# A nanobody against a bacterial YlxR family protein

The surface that this nanobody covered on a bacterial YlxR family protein was assembled from short helices, strands and loops, together with the end of the chain. It mixed hydrophobic side chains with polar groups and exposed backbone.

Target sequence: MEKTTPLRTCIACRRKENRTTLLRIARDTDGRLGLWKGSGRSAYCHPTAACFEAALGKGRLERALRGPVTPPEREALKTEIVCQLR

Starting nanobody: QVKLQESGGGLVQPGESLTLSCAVSVRIEYALAAGWYRQAPGKQREMVASINFLGITEYLDSVKGRFTVSRDNTKNTVKLQMNSLKPEDTAIYYCNAVRLAGGRPVDYWGQGTQVTVSS

Predicted structure:
């Protein structure tokens, strides 16, 4: 199933990782932050507490997605990812 | 290939404790969630305890205060501490992990370990 894939840089720790292992965060066509749904610029982040919390810090998502990200959007992203797990 | 192997099951008396352990063949650090399910004869498999990558835990109501789930990223294991065991806890216990595969969350399961609490 898993094939050799390009590496991507985690926006939190800056280490490279197989992109299929990383959370892939993007805005959908309605502008909502969440897991990538097939299109759009992506930010990548290890699925660890340390990296995810750091990725939600100021500047990280904004830089990776090339646009503003508000505090309510950060909280909504956290809720979205947790809900898709359970 | 992701493999999960449970250990620590057995036969115990009511009120005793057991620790279940699950060895995972891939880095548990990158699992989105991990935990334990159980299935008694003639019943559906039910979630017993889970812990996600943010450290948030969930428990079946009937085990709250008695069971504790944890994971150890260094040892690459998921554990279930089971205290104050009751005959109702008798079941096969399955380790579960959720990981990204192809960008989507995918469940992986162990083969199960029997826990029997004598009546």
């Amino acid at each position: 199933m898993e094939k050799t894939t390009p590496l991507r840089t985690c926006i939190a720790c800056r280490r490279k990782e197989n992109r299929t292992t990383l959370l892939r965060i993007a805005r959908d066509t309605d502008g909502r932050l969440g897991l990538w749904k097939g299109s759009g610029r992506s930010a990548y982040c290890h699925p660890t507490a340390a990296c995810f919390e750091a990725a939600l810090g100021k500047g990280r998502l904004e830089r990776a997605l090339r646009g503003p990200v508000t505090p309510p959007e950060r909280e909504a992203l956290k809720t979205e990812i947790v809900c898709q797990l359970r | 290939q992701v493999k999960l192997q449970e250990s620590g099951g057995g036969l115990v008396q009511p009120g005793e404790s057991l620790t279940l352990s699950c060895a995972v063949s891939v880095r548990i650090e990158y699992a989105l969630a991990a935990g334990w399910y159980r299935q008694a004869p003639g019943k559906q498999r039910e979630m017993v305890a889970s812990i996600n990558f943010l450290g948030i835990t969930e428990y079946l109501d009937s085990v709250k205060g008695r069971f504790t789930v944890s994971r150890d990223n260094t040892k690459n294991t998921v554990k279930l501490q089971m205290n104050s065991l009751k005959p109702e806890d008798t079941a096969i216990y399955y380790c579960n992990a959720v990981r990204l595969a192809g960008g989507r969350p995918v469940d992986y399961w162990g083969q199960g370990t029997q826990v029997t609490v004598s009546s």

Residues are numbered sequentially along each chain rather than by an antibody scheme, and all mutations are in the binder. Structures and binding outcomes alike were predictions, with no measurements behind them.

At the start, binder Y30 and L32 in CDR1 flanked target P47. In CDR2, binder F53 and L54 lay against the region around target F52, while binder L100 in CDR3 touched target L23.

## F53N and P105D

The predicted affinity of this variant was far below that of the starting design, which remained the current lead. Binder F53 had packed against target L23, P47, T48, F52, I81 and L85, whereas binder P105 only grazed target Q84. No reliable binding arrangement emerged. Replacing a broadly engaged ring with a small amide was the likelier cause, although the mutations were not separated.

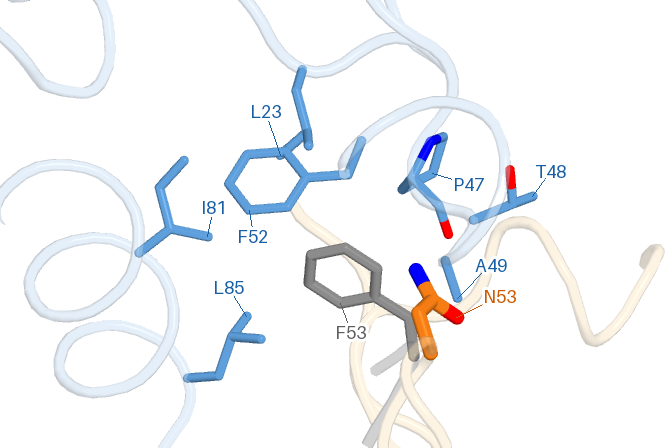
F53N laid onto the earlier pose near target L23, P47, F52 and L85, with the old side chain gray, the new one orange and target residues blue. Each close-up shows one of several predicted models, with close polar atoms joined by dashes; the description keeps to bonds found in a majority of the models.

## N52D and L100N

This variant was thought to bind about as well as the current lead and was not kept. Binder position 52 traded a glancing contact with target V82 for one with L85. Binder N100 gave up packing on target L23 but hydrogen-bonded to the L22 backbone, while binder L32 picked up L23, perhaps compensating.

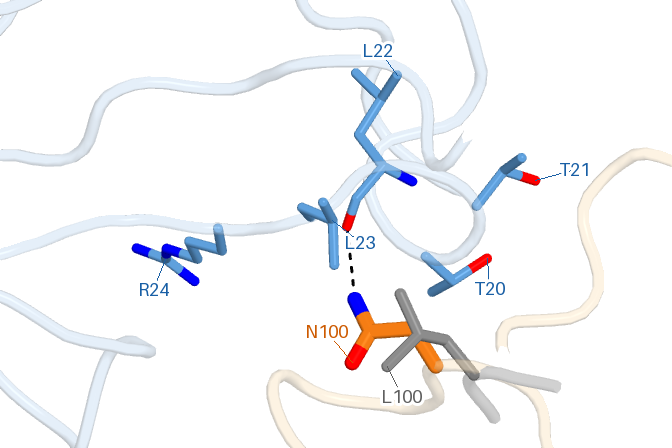
L100N beside target T20 through R24.

## L100D and P105Y

There was reason to expect much weaker binding from this pair, which was discarded. The two CDR3 residues had contacted target L23 and, faintly, Q84, but the variant could not be placed with confidence. A carboxylate beside leucine may have been costly, as may exchanging a rigid proline for bulky tyrosine.

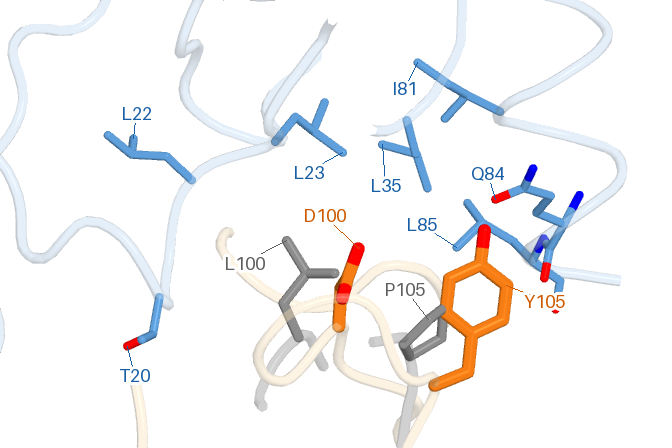
L100D and P105Y laid onto the earlier pose near target L23, Q84 and L85.

## L32Y and L100Y

Once these tyrosines were introduced, the nanobody became a weaker binder in the model, and the current lead stood. Binder Y32 left target L85 and hydrogen-bonded to the backbone of L22 and L23. Binder Y100 left target L23 for H46, P47 and the T21 backbone. The pose shifted and binder F53 lost target L85, so the new hydrogen bonds apparently did not repay the disturbed packing.

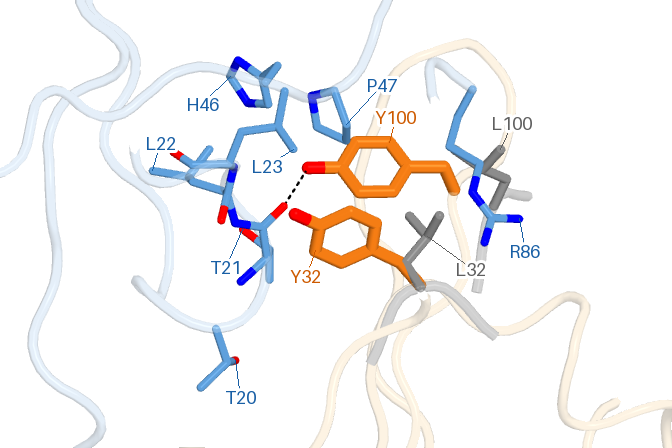
L32Y and L100Y near target T21, L22, L23 and P47, with the old binder laid onto the new pose.

## E29K and F53V

The predicted effect on affinity was severely detrimental, and neither mutation was kept. No dependable pose was found. Binder E29 had only brushed target P47 and T48, which cast more suspicion on valine being too short to replace the F53 ring.

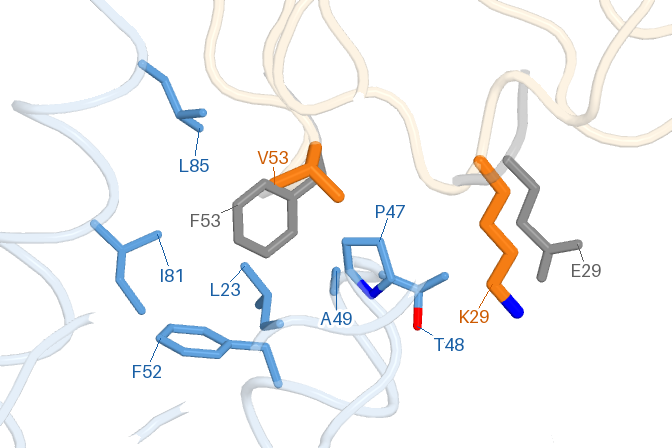
F53V and E29K laid onto the earlier pose near target P47, T48 and F52.

## L32M and L54D

Computed affinity fell far below that of the current lead, which stayed. Binder L32 had rested on target P47 and L85, and binder L54 on target A49 and F52; afterward the binder's position was uncertain. Aspartate was plausibly a poor partner for that nonpolar patch, though the flexible methionine may have contributed.

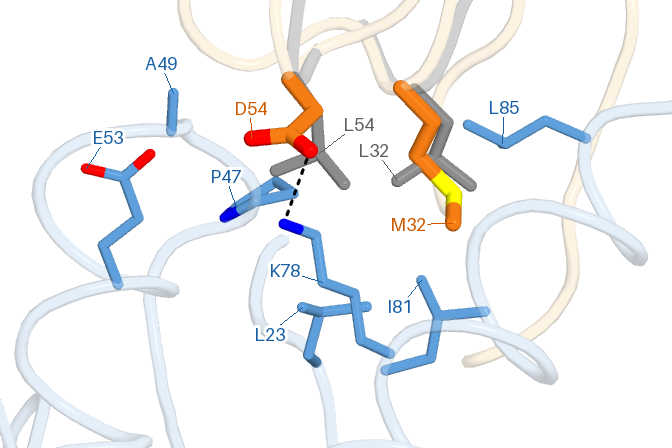
L32M and L54D near target P47, A49 and L85.

## E58K and G103Y

This variant was thought better able to bind and became the current lead. In CDR3, glycine had made no steady contact, whereas Y103 packed on target W36. In CDR2, K58 lay against target R86, which glutamate had hardly reached. Binder D107 also gained a salt bridge to R86, and binder N52 packed on target L85. Aromatic packing and ion pairing could both have helped.

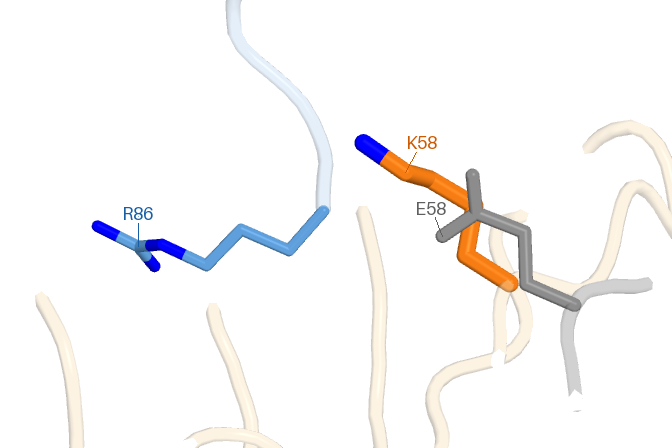
E58K beside target R86.

## F53Y and L54Q

A large loss of binding was expected here, and the pair was dropped. The replaced residues had covered target P47, T48, A49, F52, I81 and L85, and the variant yielded no trustworthy pose. Both mutations brought polar groups to a largely nonpolar surface, where shedding water may have cost more than it returned.

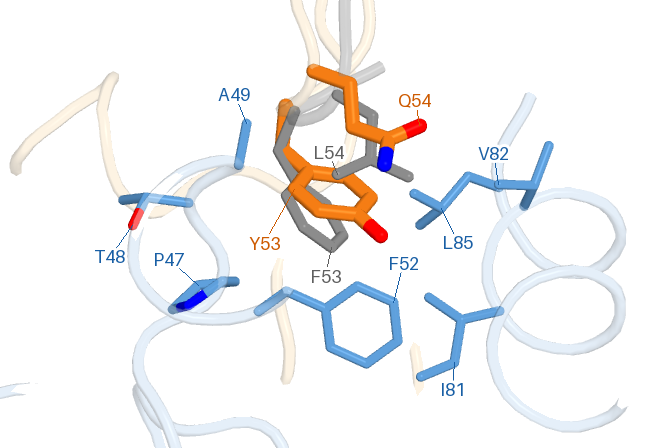
F53Y and L54Q near target P47, A49, F52 and I81.

## L32V and S50N

With these mutations the nanobody became a tighter predicted binder and the new current lead. The smaller V32 still packed on target P47 and L85. In CDR2, N50 lost serine's hydrogen bond to the target R86 backbone, but binder N52 formed one instead. Binder P105 gained target L85 as binder N52 and F53 lost it, and binder K58 released R86. This reshuffling did not clearly explain the gain.

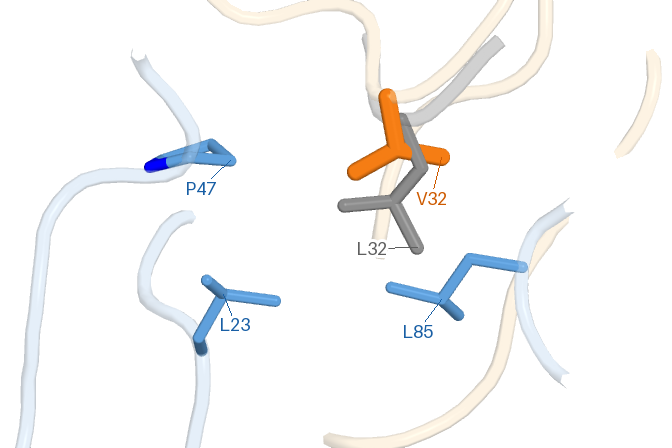
L32V near target L23, P47 and L85.

## Y30S and V32L

The modelled effect was strongly detrimental, leaving the current lead unchanged. Binder Y30 had covered target T21, H46, P47 and T48, while serine merely skimmed the last two. The restored leucine kept valine's partners, so the missing ring was the likelier problem. New contacts from binder Y103 to target R19 and T20 did not rescue the variant.

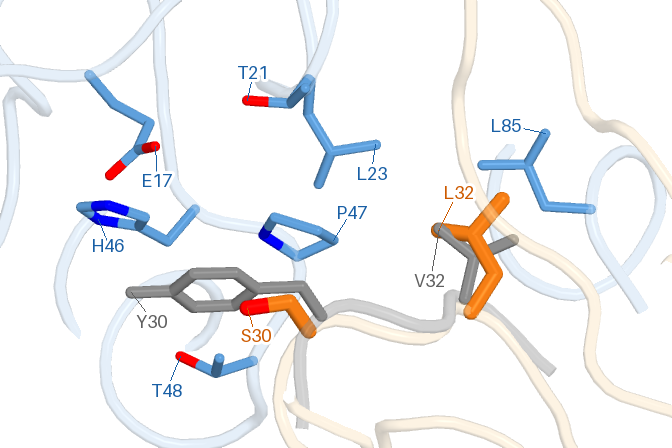
Y30S and V32L near target T21, H46, P47 and L85.

## Y103M and P105R

This variant's affinity was predicted to be lower, and it was set aside. Binder M103 retained target W36 and added K37, but R105 only brushed target Q84 and L85, where proline had packed on L85. Although binder F53 regained L85, binder Y30 lost target T48, binder L100 lost target L23, and the binder N52 hydrogen bond disappeared. Changing CDR3 seemed to loosen distant contacts too.

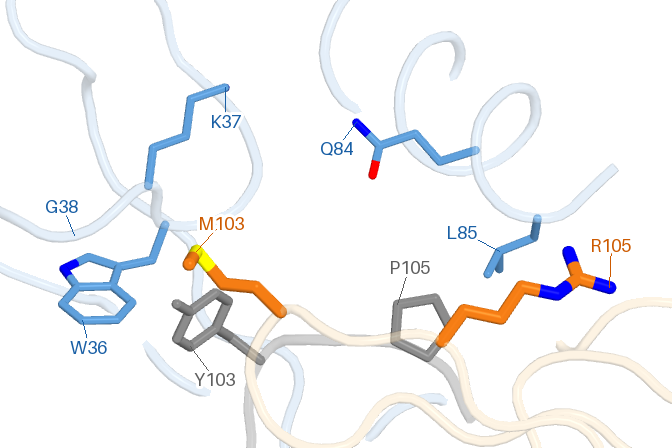
Y103M and P105R near target W36, K37, Q84 and L85.

## L54F and I56T

These CDR2 mutations were thought to leave the nanobody less able to bind and were not adopted. Leucine had packed on target A49, F52 and K78; phenylalanine kept only F52 and added V82. Binder position 56 lost its faint touch on V82, and binder N52 lost its hydrogen bond. The larger ring may have fitted less well.

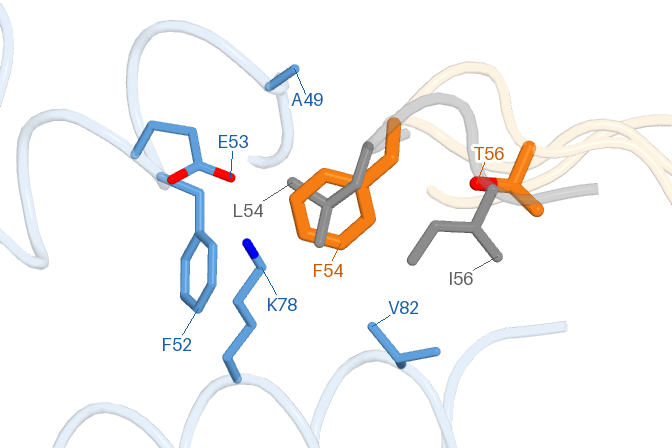
L54F and I56T near target A49, F52, K78 and V82.

## F53V and N96V

There was reason to expect far weaker binding, so the current lead remained. Binder N96 in CDR3 had only skirted target R86, while binder F53 had combined extensive packing with a backbone hydrogen bond to target A49. Valine at 53 again left the pose unresolved, now with a different partner mutation, strengthening the case against it.

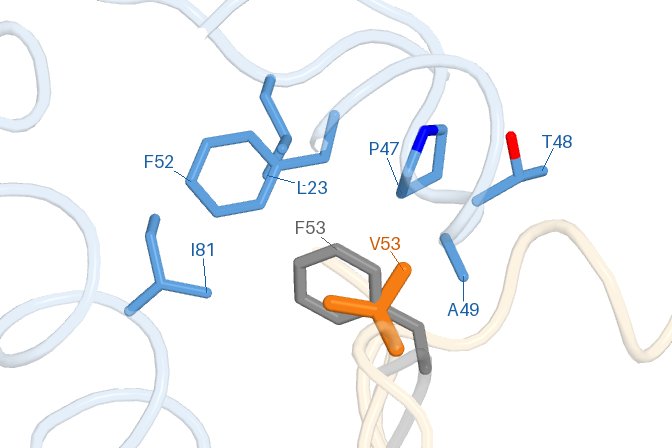
F53V near target L23, P47, A49, F52 and I81.

## A33G and F53L

With this pair, the nanobody became a much weaker predicted binder, and neither change was retained. Binder L53 kept target P47, T48, F52 and I81 but lost L23 and the A49 hydrogen bond. In CDR1, G33 lost alanine's slight contact with target L85 and R86, and the hydrogen bond to the R86 backbone passed from binder N52 to N50. Hydrophobicity alone seemed insufficient at 53, though glycine may also have loosened CDR1.

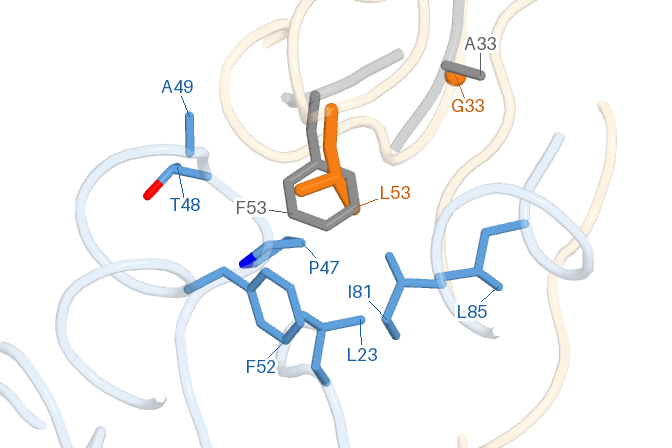
F53L and A33G near target L23, A49, F52 and L85.

## L100Y and A101N

The computed effect was beneficial, and this variant became the current lead. Binder Y100 kept leucine's contacts with target L22 and L23 and extended to R24, L35 and L85. Binder N101, like alanine, scarcely met target T20, so the wider packing probably mattered more. Earlier, paired with L32Y in a shifted pose, the same tyrosine had found different partners, suggesting that its value depended on its neighbors.

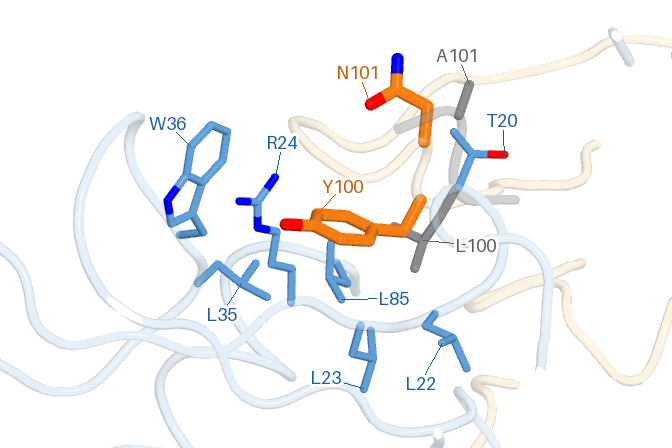
L100Y and A101N near target T20, L23, R24, L35 and L85.

## V32S and L54M

Predicted affinity was lower than that of the current lead, which was retained. Binder S32 still packed on target L85 and added a hydrogen bond to its backbone, and binder A33 gained target R86. Binder M54 kept target A49 and F52 but exchanged K78 for E53. The contacts offered no clear explanation for the decline.

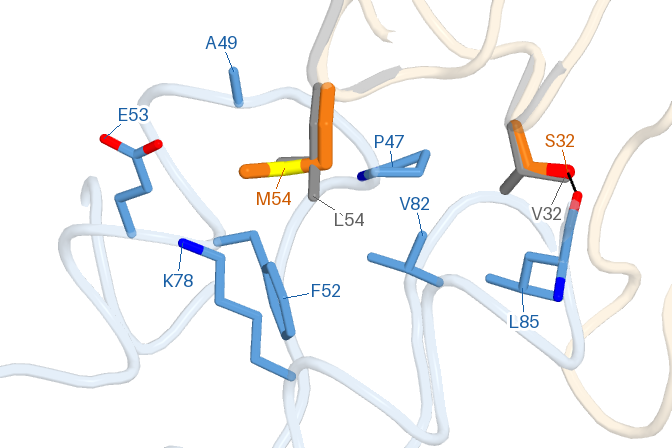
V32S and L54M near target A49, F52, E53, K78 and L85.

## Y30P and L54M

This variant was thought less able to bind and was not carried forward. Proline only grazed target T21 and P47, surrendering tyrosine's packing there and on H46 and T48. Binder M54 again traded target K78 for E53. Either change could have accounted for the loss.

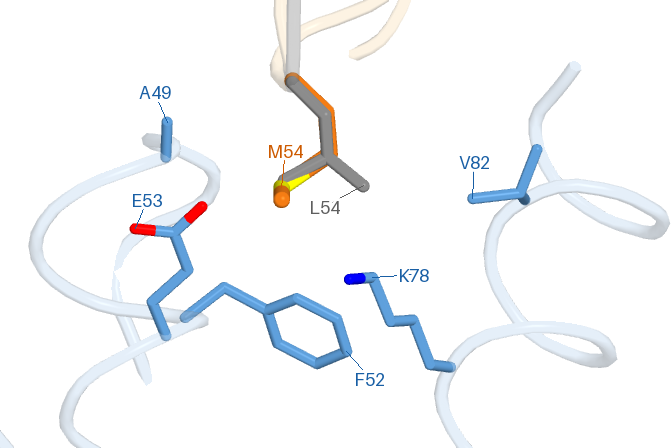
L54M near target A49, F52, E53 and K78.

## The resulting design

The best design carried L32V, S50N, E58K, L100Y, A101N and G103Y. It was predicted to bind far better than the starting nanobody, with moderate confidence in the modelled interface.

Final sequence: QVKLQESGGGLVQPGESLTLSCAVSVRIEYAVAAGWYRQAPGKQREMVANINFLGITKYLDSVKGRFTVSRDNTKNTVKLQMNSLKPEDTAIYYCNAVRYNGYRPVDYWGQGTQVTVSS

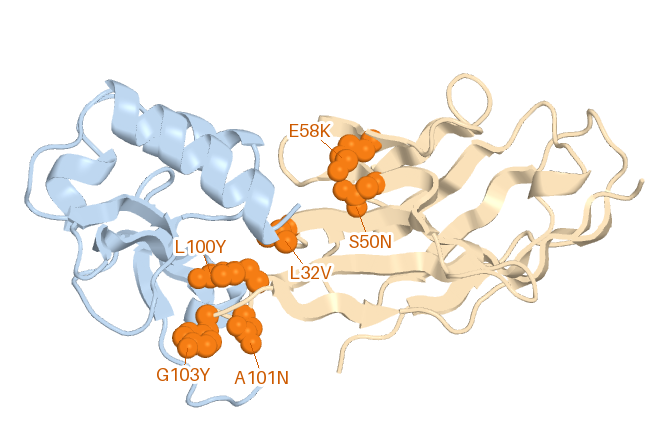
The whole final complex, with the target pale blue, the binder pale orange and side chains that differ from the start as orange spheres.

## What this target wants from a binder

The predictions favored phenylalanine at binder position 53, set among target L23, P47, T48, F52 and I81, with its backbone bonded to A49. They also favored leucine at 54 against target A49, F52 and K78, and tyrosine at 30 across target T21, H46, P47 and T48. Compact valine at 32 and proline at 105 suited target L85. Tyrosines at 100 and 103 extended the packing toward target L35 and W36. Polar recognition centered on target R86, through hydrogen bonds from binder N52 and framework Y37 and a salt bridge from binder D107.

The predictions disfavored small side chains at 30, tyrosine at 32, and every replacement tried at 53, 54 and 105. Because mutations always came in pairs, these preferences remained inferences. Overall, added hydrogen bonds did not ensure better predicted binding, and the variants that advanced left the Y30, F53 and L54 side chains in place while adjusting the contacts around them.